Substitutions in a minibinder directed at a TnsA N-terminal domain-containing protein

The target was a Tn7 transposase TnsA N-terminal domain-containing protein from Rhodobacterales, taken as this sequence: MKPSRASSRGFLPLTLPKDGKLRTIFYESILEKRFLMLMAVSGDLFDIWEQPTEIRYRKPNGRIGHHIFDFLITLMSGERIAVAIKPLERVWQRNFERELECIASHMPKTFADSLMLITDRDLDVQAANAAGRDLMMRNRSLMGAAA

The starting design was a minibinder of 94 residues: SVSEKAGVISKGNNEEEAEKFVLKYLGKNPSSVGPFEEELRKFSIEELKALAEILKRLIEIALEKNGGILSQATYYLKRAKYIALRILKEKEEQ

Predicted complex (target, then binder):
Amino acid sequence: MKPSRASSRGFLPLTLPKDGKLRTIFYESILEKRFLMLMAVSGDLFDIWEQPTEIRYRKPNGRIGHHIFDFLITLMSGERIAVAIKPLERVWQRNFERELECIASHMPKTFADSLMLITDRDLDVQAANAAGRDLMMRNRSLMGAAA
Amino acid sequence: SVSEKAGVISKGNNEEEAEKFVLKYLGKNPSSVGPFEEELRKFSIEELKALAEILKRLIEIALEKNGGILSQATYYLKRAKYIALRILKEKEEQ
């Protein structure tokens, strides 16, 4: 019924190039937080939506599946990427790469141009922590007297 | 950097050298793309065109091998191609 991992949930205030306004972007895990921090400082991110509309696809067993990506990002290039974030151990336990191959083959181009899988092996903790500090400084500057 | 540029563009293993070059800079999870851009600005127009073509082939191969799933390494190649093409456009408009 309900997820037991809520303790890592939170949000990041980000200023996105799409509209230049401060937005609150929610995350549901430490991996999602690290991904957001790294993407935000990279200079690549034009826009982002957490948990976009679900995608229907045919599972490897032939039945219809439903998947909700963790993020849909739009890059400064205009490319839209559906992002799935999962610990590598969970990827193996669920044969998630095979599921993603099915999703990729059924994903409409109107939803996203490509699909990306991010695991804990892709997210350097020290780099993510540095990015988080950088974002904190940027947000104080944008708010003016962060006093 | 002259040696790195010569290795990326002029050697017979252009694809392997281009991948190494990109990952050397972007694969460090940088909060900044500055050093990579500084290196690319040393490239001539023709060298940037060649690099972009090499990166295009690498991205296509990687996506085919991975069933359409974009790996982080392939993402860095796509980012590198975008940056290279942007710098190329800037140089051509000079």
């Amino acid at each position: 019924m309900k997820p037991s991992r809520a303790s890592s949930r939170g949000f990041l205030p980000l200023t996105l190039p799409k509209d230049g306004k401060l937005r609150t972007i929610f995350y549901e895990s430490i991996l999602e937080k690290r991904f957001l921090m790294l993407m935000a400082v990279s200079g690549d991110l034009f826009d982002i939506w957490e948990q976009p509309t679900e995608i229907r696809y045919r599972k490897p067993n032939g039945r219809i599946g439903h998947h909700i990506f963790d993020f849909l990002i739009t890059l400064m290039s205009g490319e839209r990427i559906a992002v799935a974030i999962k610990p590598l151990e969970r990827v193996w336990q669920r044969n998630f790469e095979r599921e993603l191959e099915c999703i990729a083959s059924h994903m409409p181009k109107t939803f996203a141009d490509s699909l990306m899988l991010i695991t804990d092996r892709d997210l350097d903790v020290q780099a993510a922590n540095a990015a988080g500090r950088d974002l904190m400084m940027r947000n104080r500057s944008l708010m003016g007297a962060a006093a | 950097s002259v040696s790195e540029k010569a290795g990326v563009i002029s050697k017979g293993n252009n694809e392997e050298e281009a991948e190494k070059f990109v990952l050397k800079y972007l694969g460090k999870n940088p909060s900044s793309v500055g050093p990579f851009e500084e290196e690319l600005r040393k490239f001539s127009i023709e060298e940037l065109k060649a690099l972009a073509e090499i990166l295009k082939r690498l991205i296509e191969i990687a996506l085919e091998k991975n069933g359409g799933i974009l790996s982080q390494a392939t993402y860095y190649l796509k980012r590198a191609k975008y940056i290279a093409l942007r710098i190329l456009k800037e140089k051509e408009e000079q």

The site centred on a target strand carrying Leu115, Met116 and Leu117. On a binder loop, Ile69 rested against target Leu100, Glu101 and Leu115, while Leu70 lay against target Ile81 and Met116 and made a main-chain hydrogen bond with Leu115. From the binder's fifth helix, Gln72 met target Asp122, and Tyr75 covered target Met39, Leu75 and Met116 while hydrogen bonding to Asp44. Further along that helix, Lys78, Arg79 and Tyr82 faced a more polar target surface that included Ser42, Asp44, Ser77 and Glu79.

All structures and effects on binding were computed predictions, and none was measured. Each mutant was made from and compared with the current lead, initially the starting design.

(1) With tyrosine in place of binder Arg79, interaction with the target was predicted to be strongly favoured, and this mutant became the current lead. The arginine had formed a salt bridge with target Asp44 and a hydrogen bond to the backbone of Ser42. Tyrosine kept the hydrogen bond and lay against Asp44 without pairing charges. The salt bridge thus appeared dispensable, although the contacts did not explain so large a gain.

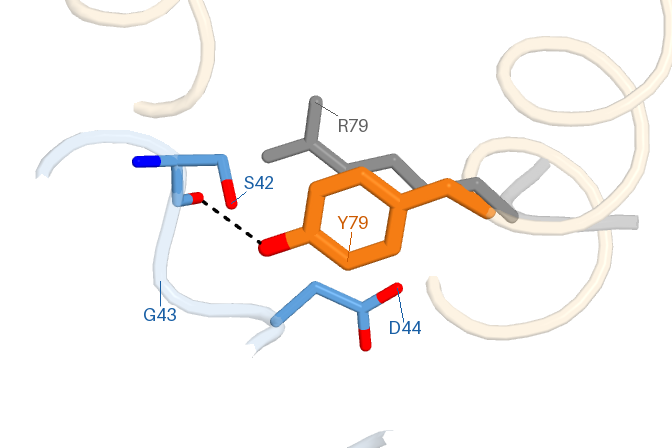
Tyrosine (orange) in place of binder Arg79 (gray), with target Ser42, Gly43 and Asp44 (blue). Only one of the repeated predictions is pictured each time, with dashes for its possible hydrogen bonds; a bond that most other predictions lack is treated as absent in the text.

(2) For alanine in place of binder Lys78 and tryptophan in place of Tyr79, the prediction was a large loss in affinity. The mutant could not be placed reliably on the target. Alanine could not preserve the lysine's salt bridge with target Glu79, and tryptophan may have fitted poorly beside target Ser42 and Asp44, but these effects were not separated.

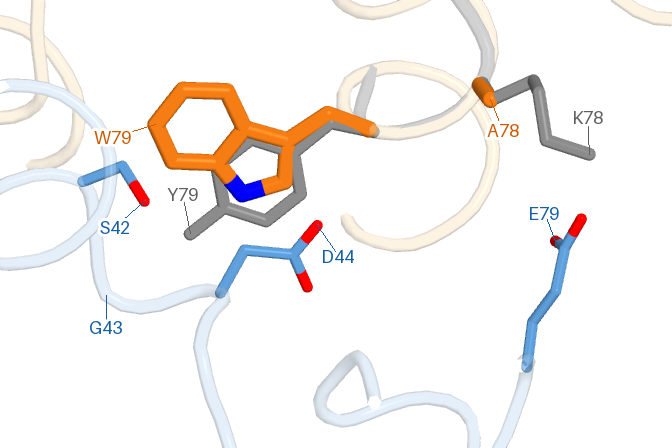
Binder Ala78 and Trp79, overlaid on the earlier design's pose, with target Ser42, Asp44 and Glu79.

(3) With methionine in place of binder Gly68 and asparagine in place of Tyr75, the target was predicted to be engaged far worse than by the current lead. The binder sat differently, and the methionine found no lasting partner where the loop glycine had grazed target Leu115. Asparagine touched target Met116 and hydrogen bonded to the Leu115 backbone, but lacked the tyrosine's contacts with Met39, Asp44 and Leu75. Losing either the ring or the glycine's flexibility could have been responsible.

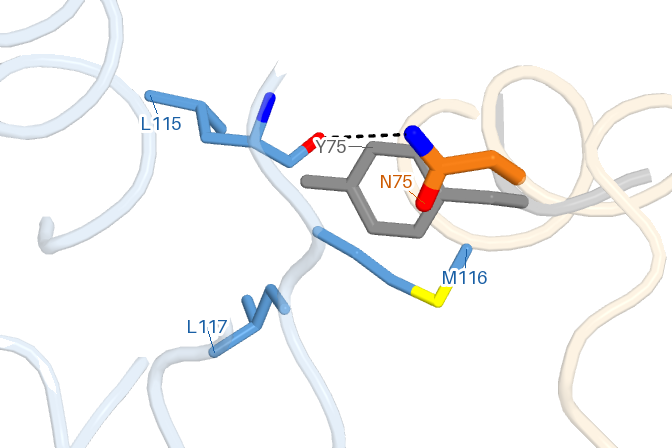
Asparagine in place of binder Tyr75, with the old binder overlaid on the new pose beside target Leu115, Met116 and Leu117.

(4) The mutant with threonine in place of binder Ser71 showed greatly reduced predicted binding. The serine had only brushed target Met116 and Leu117, yet no dependable arrangement of the complex emerged without it. A side chain branched near the backbone may have strained this loop.

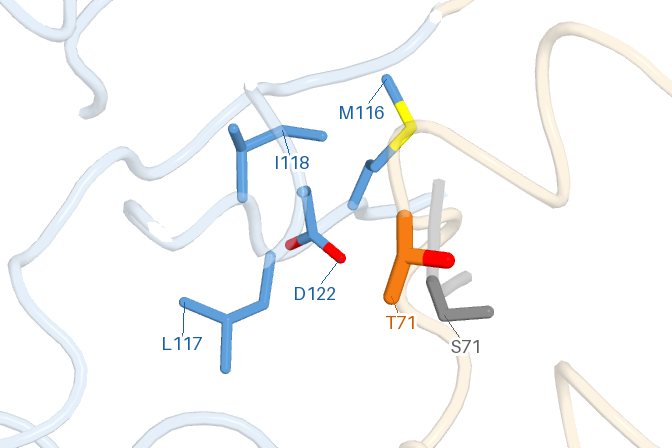
Threonine in place of binder Ser71, overlaid on the earlier design's pose, with target Met116, Leu117, Ile118 and Asp122.

(5) The binder bearing leucine in place of Gln72 and tyrosine in place of Ala73 was predicted to hold the target better than the current lead, and both substitutions were carried forward. Leucine gave up a hydrogen bond to the backbone of target Asp122 but still lay against that residue and Ile118, a plausible partner for a nonpolar side chain. Binder Tyr73 made no consistent contact, and target Met116 exchanged contact with binder Tyr75 for contact with Ile69. Neither substitution was tested alone, so neither could be credited.

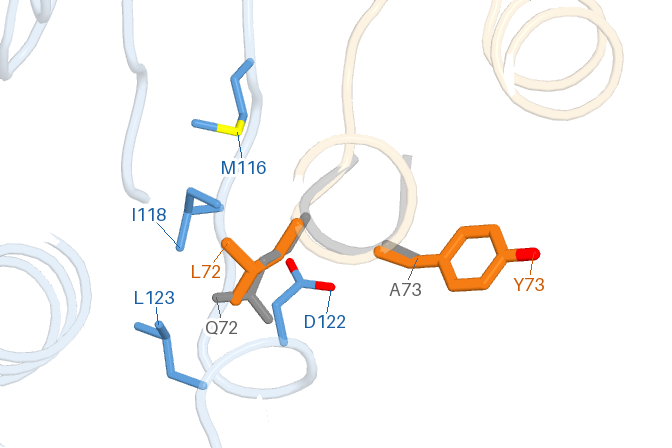
Leucine and tyrosine in place of binder Gln72 and Ala73, with target Met116, Ile118, Asp122 and Leu123.

(6) Phenylalanine in place of binder Ile69 was expected to weaken the complex severely. The ring retained target Leu100 and Leu115 but touched Glu101 instead of Met116. On the helix, binder Tyr75 switched its hydrogen bond from target Asp44 to Ser42, and binder Tyr82 left target Ser77. Extra bulk in the loop may therefore have disturbed the wider interface.

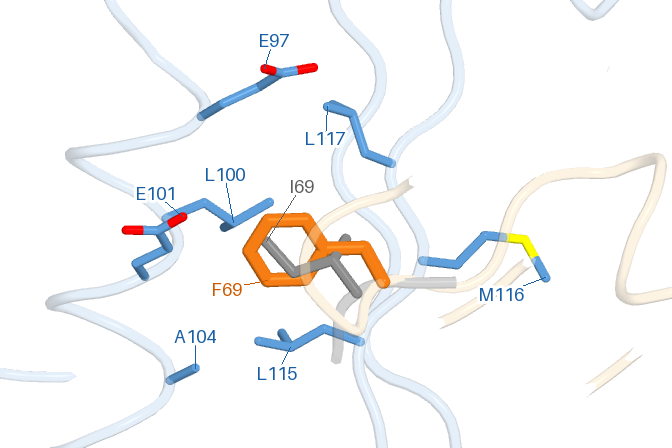
Phenylalanine in place of binder Ile69, with target Leu100, Glu101, Leu115 and Met116.

(7) With asparagine in place of binder Tyr79, the interaction was computed to be disfavoured. Asparagine preserved the hydrogen bond to the target Ser42 backbone and the contact with Asp44, but no longer nestled against Ser42. Binder Leu70 and Tyr82 also lost target Ser114 and Ser77, respectively. The hydrogen bond alone seemed insufficient, suggesting that the tyrosine ring contributed.

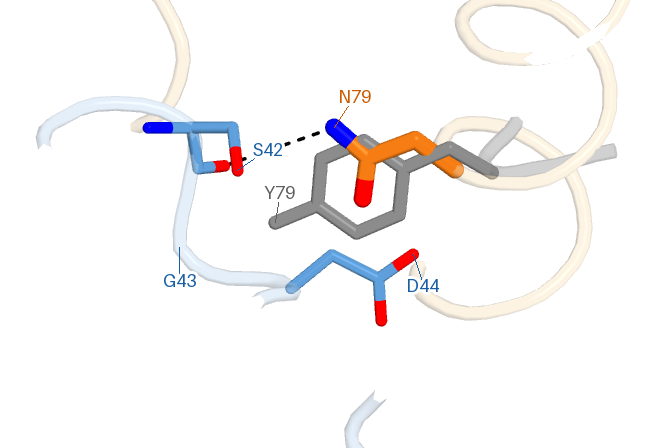
Asparagine in place of binder Tyr79, with target Ser42, Gly43 and Asp44.

(8) Isoleucine in place of binder Lys28, together with methionine in place of Leu70, gave a large predicted drop in affinity. Position 28, in the second helix, only skimmed target Ala127 before and after. Methionine kept the main-chain bonds to target Leu115 and Leu117 and the contacts with Ile81 and Met116, but lost Ser114. Its flexible chain may have filled this spot less well than leucine, though an effect of Ile28 could not be excluded.

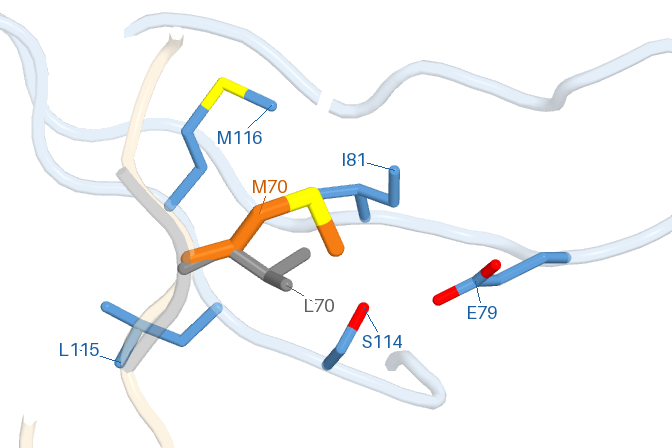
Methionine in place of binder Leu70, with target Ile81, Ser114, Leu115 and Met116.

(9) With threonine in place of binder Val33 and tyrosine in place of Leu72, modelled engagement of the target was poorer than for the current lead. Position 33, in the third helix, remained at the fringe of target Ser42. Tyrosine added target Leu123 to Ile118 and Asp122, while contact with target Val41 passed from binder Pro30 to Ser31. These changes did not reveal which substitution was at fault.

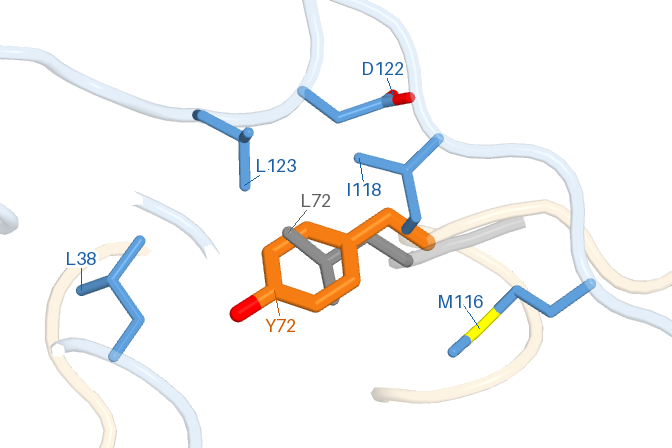
Tyrosine in place of binder Leu72, with target Ile118, Asp122 and Leu123.

(10) The mutant with tyrosine in place of binder Leu70 showed sharply reduced computed binding. Tyrosine retained the leucine's partners and main-chain bonds, and also touched and hydrogen bonded to target Glu79. The contacts therefore did not account for the loss. Together with the methionine mutant, the result suggested a preference for leucine's compact shape beside target Ile81 and Met116.

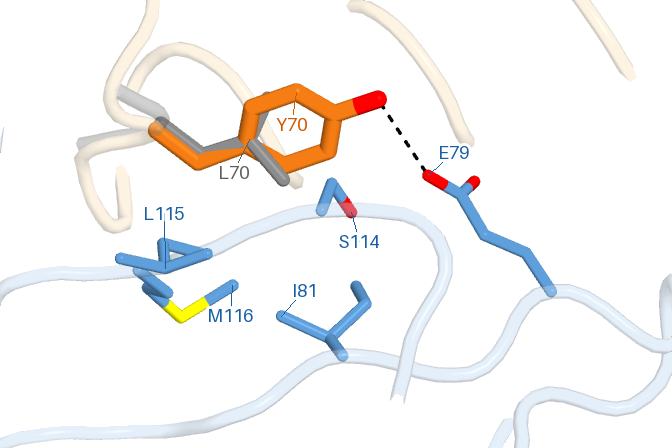
Tyrosine in place of binder Leu70, with target Glu79, Ile81, Ser114 and Met116.

(11) The binder bearing glutamate in place of Val33 and valine in place of Ser71 was predicted to adhere far less well than the current lead. Glutamate exchanged a glancing contact with target Ser42 for a hydrogen bond to the Gly43 backbone, while Val71, like serine, scarcely met target Met116 and Leu117. Negative charge near target Asp44 was one possible cause. Another was that valine branches like the threonine tried earlier at position 71.

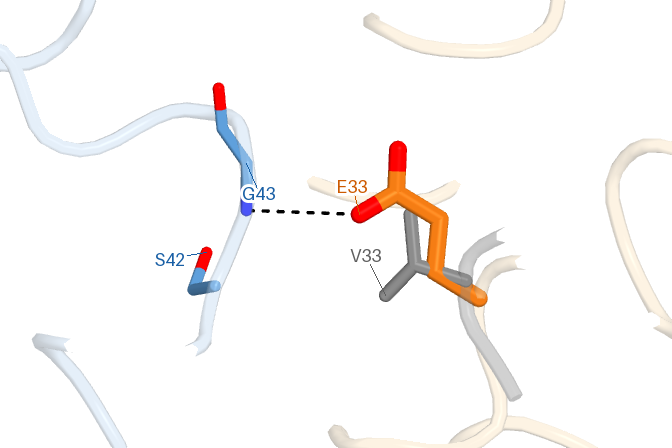
Glutamate in place of binder Val33, with target Ser42 and Gly43.

(12) Alanine in place of binder Ser31 was expected to leave the complex about as stable, and it was not retained. The loop serine had no regular target partner, and alanine only grazed target Val41. Binder Leu70 lost target Ser114 at no evident cost, suggesting that this contact mattered little.

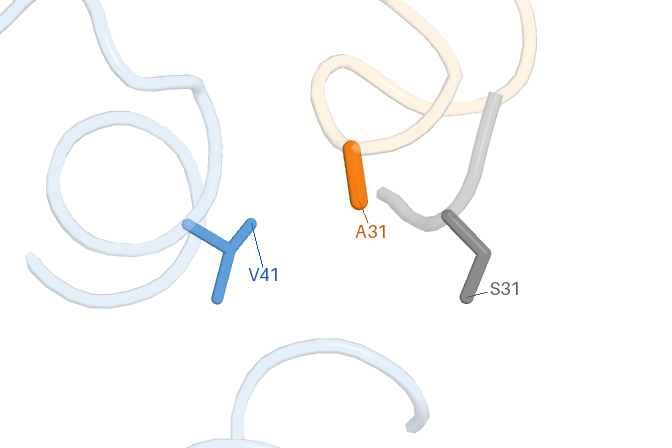
Alanine in place of binder Ser31, with target Val41.

(13) With asparagine in place of binder Tyr75 and aspartate in place of Tyr79, the predicted interaction was heavily disfavoured. The binder's position became uncertain. The substitutions removed rings that had covered target Met39, Ser42, Asp44 and Leu75, and the new carboxylate may also have repelled Asp44.

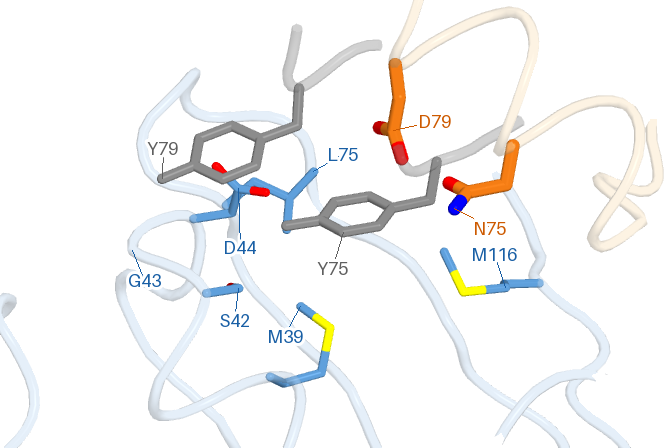
Asparagine and aspartate in place of binder Tyr75 and Tyr79, with target Met39, Ser42, Asp44 and Leu75.

(14) For isoleucine in place of binder Leu72 and lysine in place of Tyr75, the computed outcome was a steep fall in affinity. No trustworthy placement was found. Leucine had lain against target Ile118 and Asp122, and tyrosine against Met39, Asp44 and Leu75. Although lysine could in principle pair with Asp44, it probably suited the nonpolar neighbours poorly. Isoleucine, a weaker helix former than leucine, may also have contributed.

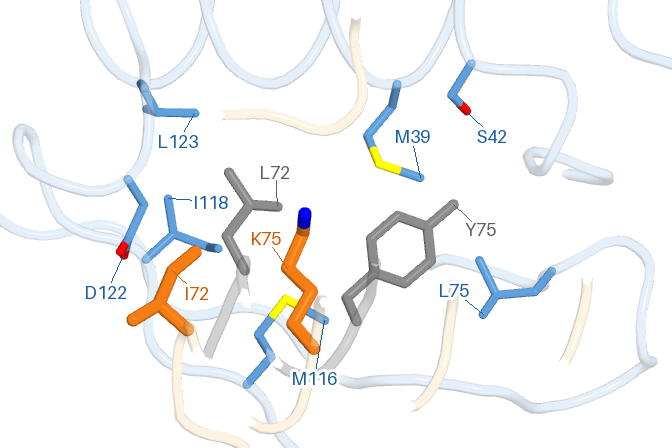
Isoleucine and lysine in place of binder Leu72 and Tyr75, with target Met39, Leu75, Ile118 and Asp122.

(15) With arginine in place of binder Tyr82, the target was predicted to be engaged better than by the current lead, and the substitution was kept. Tyrosine had rested on target Met76 and Ser77. Arginine retained Ser77 and formed a salt bridge with Asp44, which had lost its charged partner in the first mutant. This pairing plausibly helped, as may a new hydrogen bond from binder Ser31 to target Asp134 and the return of binder Tyr75 to target Met116.

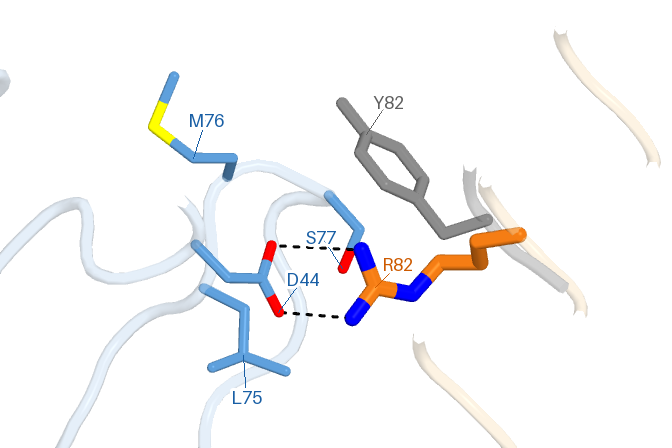
Arginine in place of binder Tyr82, with target Asp44, Leu75, Met76 and Ser77.

This last mutant was the best design overall. Carrying Leu72, Tyr73, Tyr79 and Arg82, it had a confidently modelled interface and was predicted to bind far better than the starting design. Its sequence was: SVSEKAGVISKGNNEEEAEKFVLKYLGKNPSSVGPFEEELRKFSIEELKALAEILKRLIEIALEKNGGILSLYTYYLKYAKRIALRILKEKEEQ

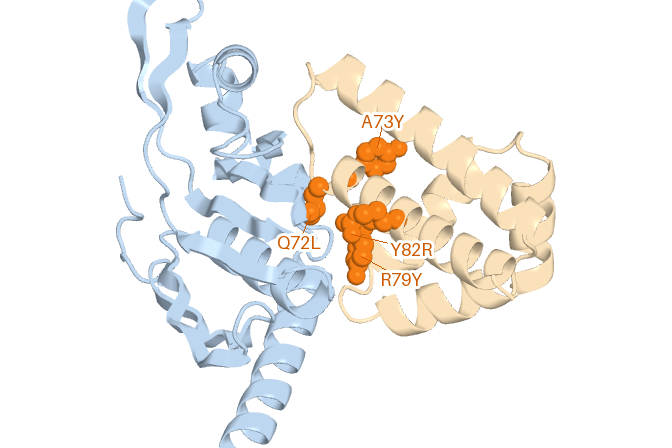
The final complex, with the target in pale blue, the binder in pale orange and side chains that differ from the start as orange spheres.

The predictions favoured a binder loop whose main chain paired with target Leu115 and Leu117, with medium-sized aliphatic side chains at binder positions 69 and 70 and serine at 71. On the following helix they favoured leucine at 72 against target Ile118 (introduced together with binder Tyr73), and tyrosines at 75 and 79, which combined broad contact with hydrogen bonding around target Met39, Ser42 and Asp44. Positive side chains at binder positions 78 and 82 complemented target Glu79 and Asp44, while binder Pro30 and Ser31 added contacts at the edge. The predictions argued against aromatic rings at binder positions 69 and 70, branching near the backbone at 71, and a short polar side chain at 79. Every replacement of Tyr75 also fared badly, though each came with a second substitution. Added contacts alone were a poor guide to predicted binding.